# Fitting a nanobody to an N-acetyltransferase surface

This site on an N-acetyltransferase domain-containing protein mixes nonpolar side chains with charged groups and exposed backbone. A binder must cover the greasy patches while leaving the polar groups in reach of water or a new partner.

Target sequence: METTLRPATANDLEGILAIVNHNILHSTALYDYNVKSMEYMQQWFTEKQEAGWPVIVADIKGKVAGYGTYGTFRTKDGYKYTVEHSVYVNEDYHGKGIGKMLLADLIVLAKKQGMHSMIAGIDAENKGSIEFHKKFGFREAGLLKEVGFKFNRWLDVVFMELHL

Starting nanobody: QVQLQESGGGLVQAGGSLRLSCAASGFTFSDLGSGWYRQAPGKEREFVAWINALDTTFYADSVKGRFTISRDNAKNTVYLQMNSLKPEDTAVYYCARWGAEGGPFGWYWGQGTQVTVSS

Modelled complex:
Amino acid sequence: METTLRPATANDLEGILAIVNHNILHSTALYDYNVKSMEYMQQWFTEKQEAGWPVIVADIKGKVAGYGTYGTFRTKDGYKYTVEHSVYVNEDYHGKGIGKMLLADLIVLAKKQGMHSMIAGIDAENKGSIEFHKKFGFREAGLLKEVGFKFNRWLDVVFMELHL
Amino acid sequence: QVQLQESGGGLVQAGGSLRLSCAASGFTFSDLGSGWYRQAPGKEREFVAWINALDTTFYADSVKGRFTISRDNAKNTVYLQMNSLKPEDTAVYYCARWGAEGGPFGWYWGQGTQVTVSS
């Protein structure tokens, strides 16, 4: 089954929203509490386009199997060459290398866009994600203990850094 | 502002071939991905082909084996070679490129070129 990597268009937003809302409800990959609407997703996509941040999708037989993006790490001008990425794979499509394909593409895009650093913020208990990022050359840069709160518990967040 | 101009469209009989070109004009364009989408009357714009920043190519299932995307960065041009054309390939074909020209990165679309495949 072939996976196509391509830029997202407005037609992909329903599939991206499904992935976002699944993670809001069921994972510590997103620290939002409330599901998002299509209106929110349309505004989010417009803001990505206006800021010049890429949104890419992994397409399998017309379905959004995953998506990736990066954007602002921190808003002050001194951080303008540092981005934070997001890569999410639809649960039904895990184990097919989609996350690897998405992150590899985002790293090349960020390098060519002139970015210097890429940051990932990861639940410290998610050993799989940490190991996945290490394989791309990310290094653990810091642990912030008990900075997230979700599912009625405190969450430690590890920040990992890749110099581009 | 970057301007994308498609060319090479037209009327062709089923089984025939066309080669589309998409040139960026006016400035050096940093090409981080280029491709083609198409839109038939009354339908949404659909993916056709993409070549990403790693030079990996991707195709919609409906065109695999018949269409080939390529690019010439020295000429700042992306191409779509369309062989074995079918009436269902009839559409306006849009060049799409992600990149920058001396400013914020962005998504750029051409004006479109009509491809009509007669049976």

Residues are numbered sequentially along each chain, not by an antibody scheme. All structures here are modeled, and every verdict on binding is a prediction drawn from them, not a measurement.

At the start, the binder's framework and its second binding loop, CDR2, lie along the target's N-terminal segment, including a strand from Thr4 to Pro7. CDR1 and CDR2 meet the target helix carrying Val108 and Lys112, while CDR3 reaches the target loop from Gly52 to Pro54. Each trial edits the running best and is compared with it.

## CDR2 and CDR3 along the helix and strand

Trial 1. Is the variant with N52P and A53K, both in CDR2, predicted to be a stronger binder than the running best?

Result: No, far weaker, and the starting design stays. Binder Asn52 only grazes target Asp105, but binder Ala53 rests on target Val108 and hydrogen-bonds through its backbone to target Lys112. The variant cannot be placed reliably. Proline may distort the loop, or the new lysine may be repelled by target Lys112.

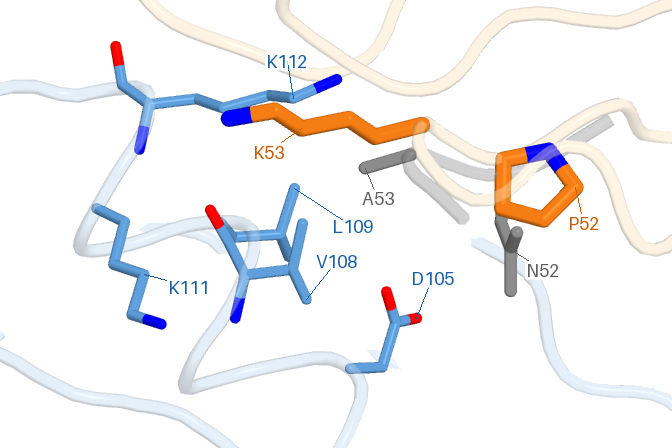
N52P and A53K laid onto the earlier pose near target Asp105, Val108 and Lys112, with old side chains gray, new ones orange and target residues blue. Dashes in these pictures mark polar contacts in a single prediction; the text counts only contacts that most of the models share.

Trial 2. In the model, does pairing F105Y with W107L in CDR3 help or hurt?

Result: It helps greatly, and both edits carry forward. Binder Tyr105 keeps phenylalanine's contacts with target Gly52 and Gln113 and adds hydrogen bonds to the backbone of target Lys112 and Gln113. Binder Leu107 covers target Pro7 as tryptophan did. A hydroxyl suits the exposed backbone at a helix end, which may explain the gain, though neither edit is tested alone.

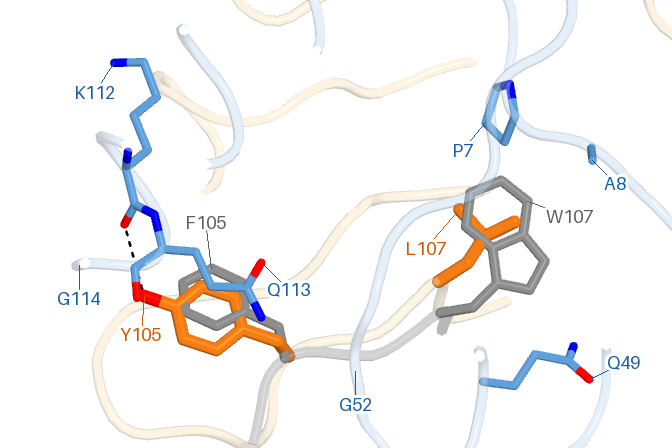
F105Y and W107L with target Pro7, Gly52, Lys112 and Gln113.

Trial 3. How is predicted binding affected by N52S in CDR2?

Result: Negatively, so the edit is dropped. In the running best, binder Asn52 lies against target Asp105, which the shorter serine hardly reaches. Binder Ala53 also loses target Leu109, and binder Tyr105 loses target Gly52. Asparagine's extra length probably helps seat the loop.

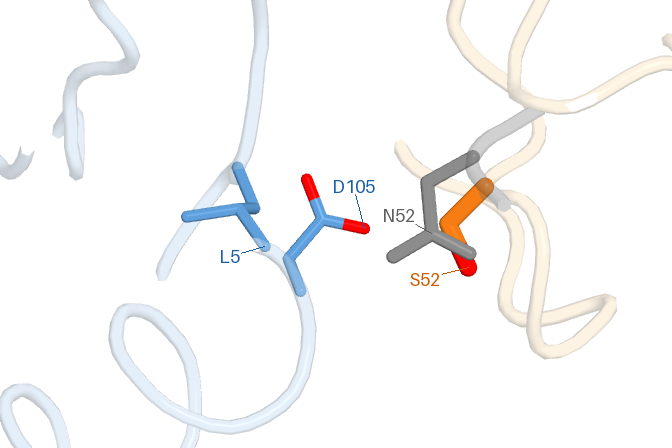
N52S with target Leu5 and Asp105.

Trial 4. Would the variant with F58K in CDR2 and Y105T in CDR3 be expected to bind less well than the running best?

Result: Yes, far less well, and neither edit stays. Binder Phe58 covers target Thr4, Leu5 and Met101, a largely nonpolar patch ill suited to a charge. Threonine at binder position 105 is probably too short for tyrosine's hydrogen bonds. No dependable pose emerges to confirm either explanation.

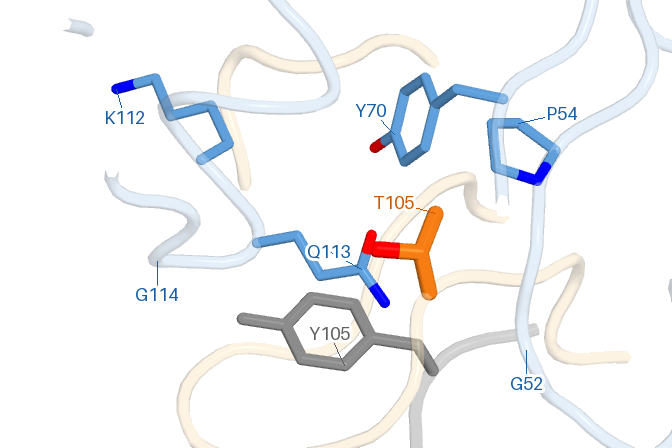
Y105T with target Gly52, Pro54, Lys112 and Gln113.

Trial 5. What do W50Y and F58I, both in CDR2, do to the computed strength of the complex?

Result: They weaken it sharply and are discarded. Binder Trp50 lies over target Arg6 and Pro7, next to the patch under binder Phe58. Shrinking both side chains may leave too little surface against the strand, although the variant's position is too uncertain to show new contacts.

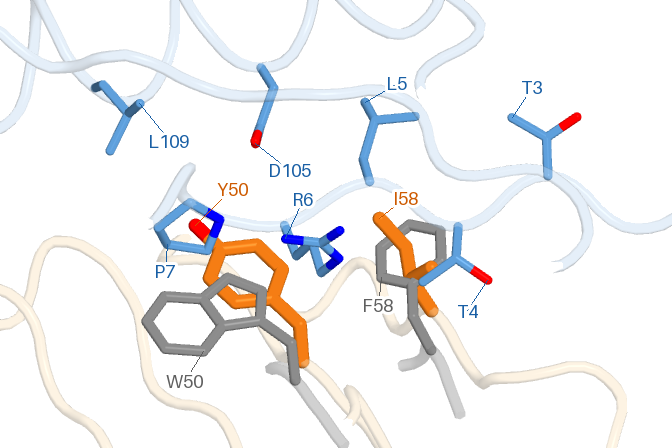
W50Y and F58I with target Thr4, Leu5, Arg6 and Pro7.

Trial 6. What do L32Y in CDR1 and L54R in CDR2 do to the binder's predicted affinity?

Result: They lower it greatly, so both leucines stay. Binder Tyr32 keeps leucine's contact with target Lys112 and adds a hydrogen bond to that residue's backbone. Binder Arg54 still touches target Ala104 and Val108 and forms a salt bridge with target Asp105, to which binder Asn52 now hydrogen-bonds. Binder Phe58 loses target Met101, but the contacts hardly explain so large a drop. Perhaps the new polar bonds do not repay the cost of shedding water.

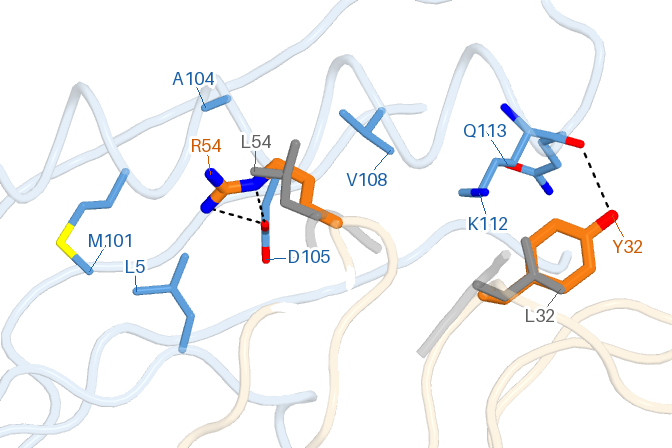
L32Y and L54R with target Ala104, Asp105, Val108 and Lys112.

Trial 7. Is the variant with F58L in CDR2 and Y105F in CDR3 modeled as a stronger binder than the running best?

Result: No, much weaker, and it is set aside. Binder Leu58 touches target Thr4 and Arg6, giving up Leu5 and Met101. Binder Phe105 sits against target Leu109, Lys112 and Gln113 but lacks the hydroxyl that bonded to the backbone. The pose shifts, and binder Asn52 and Ala53 lose helix contacts. Either edit could be responsible.

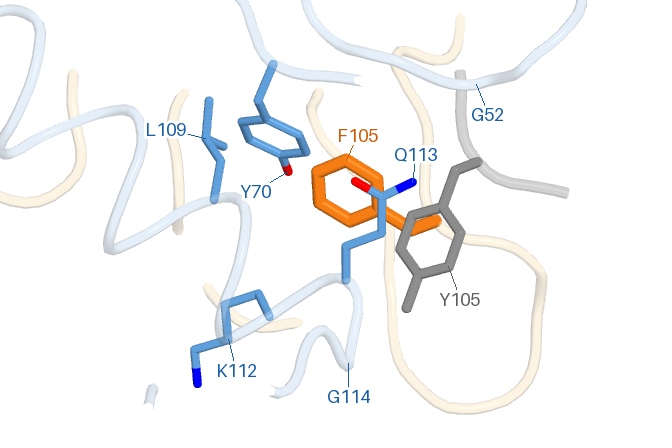
Y105F with target Gly52, Leu109, Lys112 and Gln113.

## CDR3 between the target loop and the helix end

Trial 8. Is combining P104R and Y105I in CDR3 predicted to help or hurt?

Result: It helps, and both edits join the running best. Binder Pro104 has no lasting target contact, whereas Arg104 lies against target Ala51 and Gly52 and hydrogen-bonds to the backbone of target Glu50 and Ala51. Those bonds do not persist in later models. Binder Ile105 gives up tyrosine's hydrogen bonds, makes a backbone-to-backbone one with target Gly52, and nestles against target Pro54, Leu109 and Gln113. CDR2 loses some helix contacts, but binder Trp98 and Gly103 gain contacts. Together, the edits may let CDR3 settle more closely.

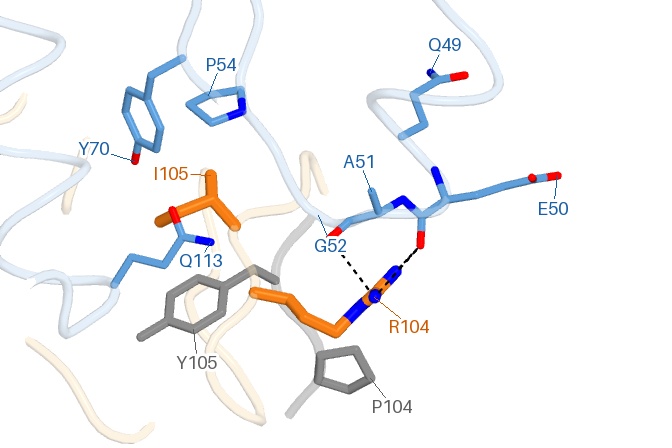
P104R and Y105I with target Glu50, Ala51, Gly52, Pro54 and Gln113.

Trial 9. How is modeled binding affected by A100L in CDR3?

Result: Positively, and the edit is kept. Binder Ala100 just brushes target Lys112, while the longer leucine rests on target Gln113. Binder Asn52 and Leu54 regain helix contacts, although framework hydrogen bonds to target Pro7 and Asn11 disappear. Better coverage of the helix seems to outweigh the losses.

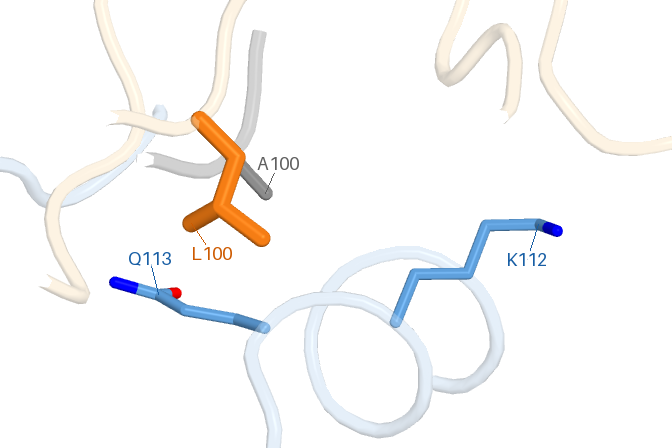
A100L with target Lys112 and Gln113.

## Across the strand, loop and helix

Trial 10. Would the variant with W50E in CDR2 and W98F in CDR3 be predicted to bind less well than the running best?

Result: No, about as well, and the running best is unchanged. Binder Glu50 keeps tryptophan's contact with target Arg6, without forming a salt bridge, and loses target Pro7. Binder Phe98 retains target Pro7 and Pro54 and adds the nonpolar Ile56 and Leu109. A gain at one position may offset a loss at the other.

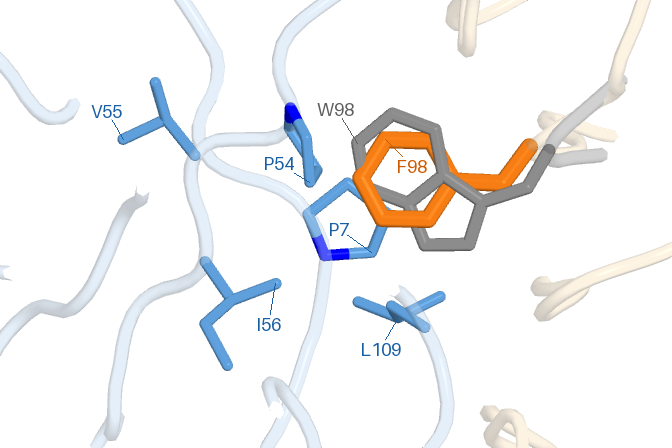
W98F with target Pro7, Pro54, Ile56 and Leu109.

Trial 11. What do F58Y in CDR2 and I105F in CDR3 do to the predicted strength of the complex?

Result: They weaken it greatly and are dropped. Binder Tyr58 keeps target Thr4 and Leu5 but loses Met101. Binder Phe105 keeps isoleucine's packing partners but loses the backbone bond to target Gly52. Framework contacts return while CDR2 loses helix contacts, suggesting that added bulk at one or both positions spoils the fit.

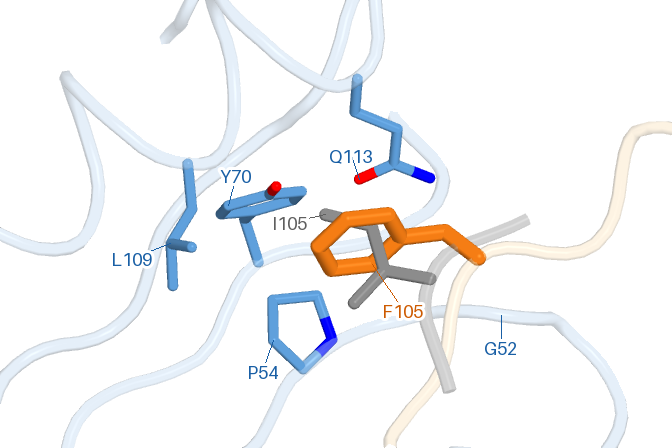
I105F with target Gly52, Pro54, Leu109 and Gln113.

Trial 12. What do L54D in CDR2 and I105H in CDR3 do to computed affinity?

Result: They lower it steeply, and neither is kept. Binder Leu54 faces target Ala104 and Val108, and binder Ile105 faces target Pro54 and Leu109. The variant finds no convincing placement, plausibly because these nonpolar patches offer little to a carboxylate or a polar ring.

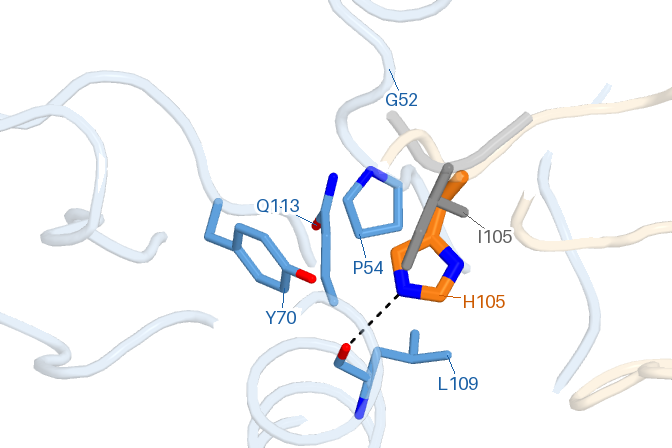
I105H with target Gly52, Pro54, Leu109 and Gln113.

Trial 13. Is the variant with L54P and I105P, at the same positions, expected to be a stronger binder than the running best?

Result: No, far weaker, so it is discarded. Proline lacks an amide hydrogen and restricts the backbone, which could disrupt the bond from binder position 105 to target Gly52. It may also bend CDR2 away from target Val108. Without a trustworthy pose, both remain inferences.

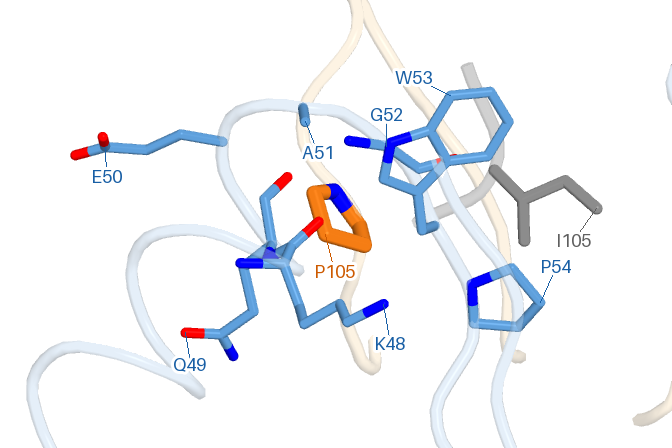
I105P laid onto the earlier pose near target Gly52, Trp53 and Pro54.

Trial 14. In the model, does I105Y alone in CDR3 help or hurt?

Result: It hurts badly, and isoleucine stays. Binder Tyr105 makes its backbone bond with target Gln49 instead of Gly52. It lies along target Gly52, Trp53 and Pro54, leaving Leu109 and Gln113. The helix-end hydrogen bonds of trial 2 do not return, perhaps because binder Arg104 and Leu100 have since changed how the loop sits.

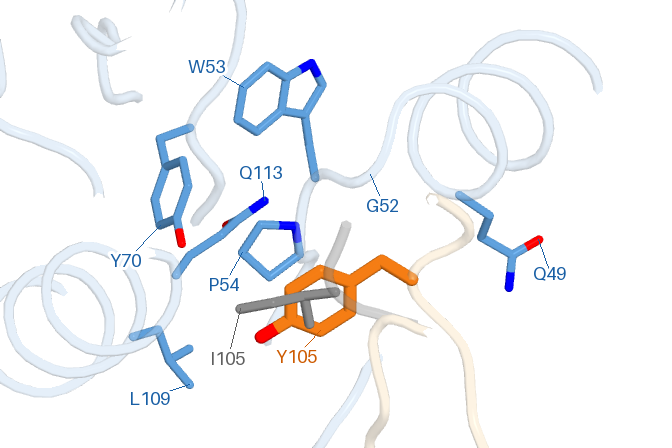
I105Y with target Gln49, Gly52, Trp53 and Pro54.

Trial 15. How is predicted binding affected by W50D in CDR2 and R104V in CDR3?

Result: Very negatively, and the running best stands. The edits remove the binder's ring over target Arg6 and Pro7 and its long side chain beside target Ala51 and Gly52. No reliable arrangement results. Trial 10 tolerates an acid at binder position 50, so charge alone is a doubtful explanation. Aspartate's shorter reach, the absence of W98F or valine's branching could each matter.

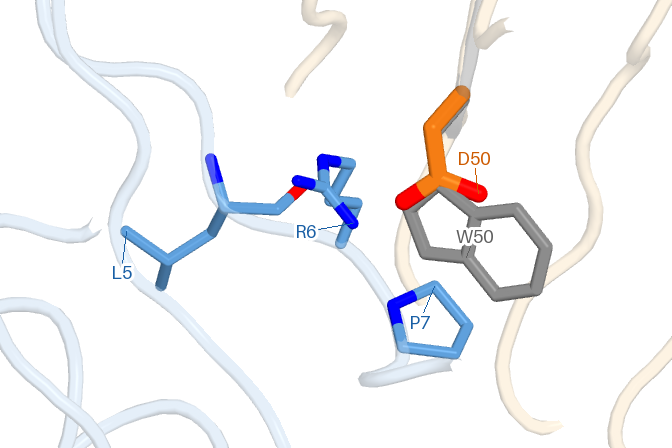
W50D laid onto the earlier pose near target Leu5, Arg6 and Pro7.

## The whole interface

The overall best design comes from trial 9. It carries A100L, P104R, F105I and W107L relative to the start and is predicted to bind far better, with a confidently modeled interface.

Final sequence: QVQLQESGGGLVQAGGSLRLSCAASGFTFSDLGSGWYRQAPGKEREFVAWINALDTTFYADSVKGRFTISRDNAKNTVYLQMNSLKPEDTAVYYCARWGLEGGRIGLYWGQGTQVTVSS

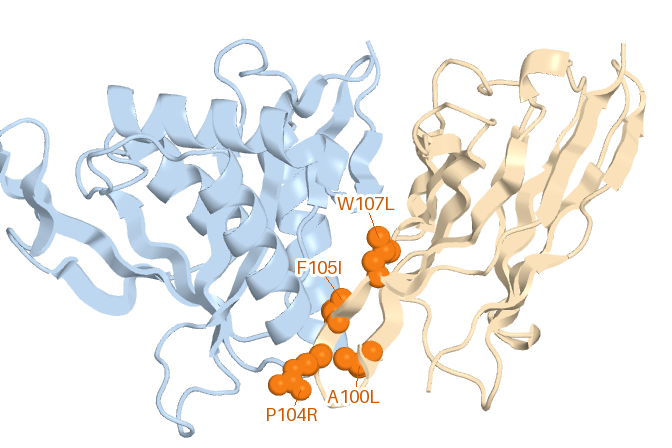
The final complex, with the target pale blue, the binder pale orange and side chains that differ from the start as orange spheres.

The predictions favor a CDR3 that spans the target's loop and helix end. Single edits support leucine at binder position 100 and, in this loop, isoleucine over tyrosine at 105, with its backbone bonded to target Gly52. Binder Arg104 and Leu107 are supported only as members of pairs, and an aromatic ring at binder position 98 covers target Pro7 and Pro54.

In the binder's CDR2, the predictions favor asparagine over serine at 52 and, on the weaker evidence of paired edits, small Ala53, nonpolar Leu54 and aromatic Phe58. Binder Trp50 appears replaceable in at least one setting. The models disfavor combinations that put proline at binder positions 52, 54 or 105, or charge against the nonpolar patches, even when a new salt bridge forms.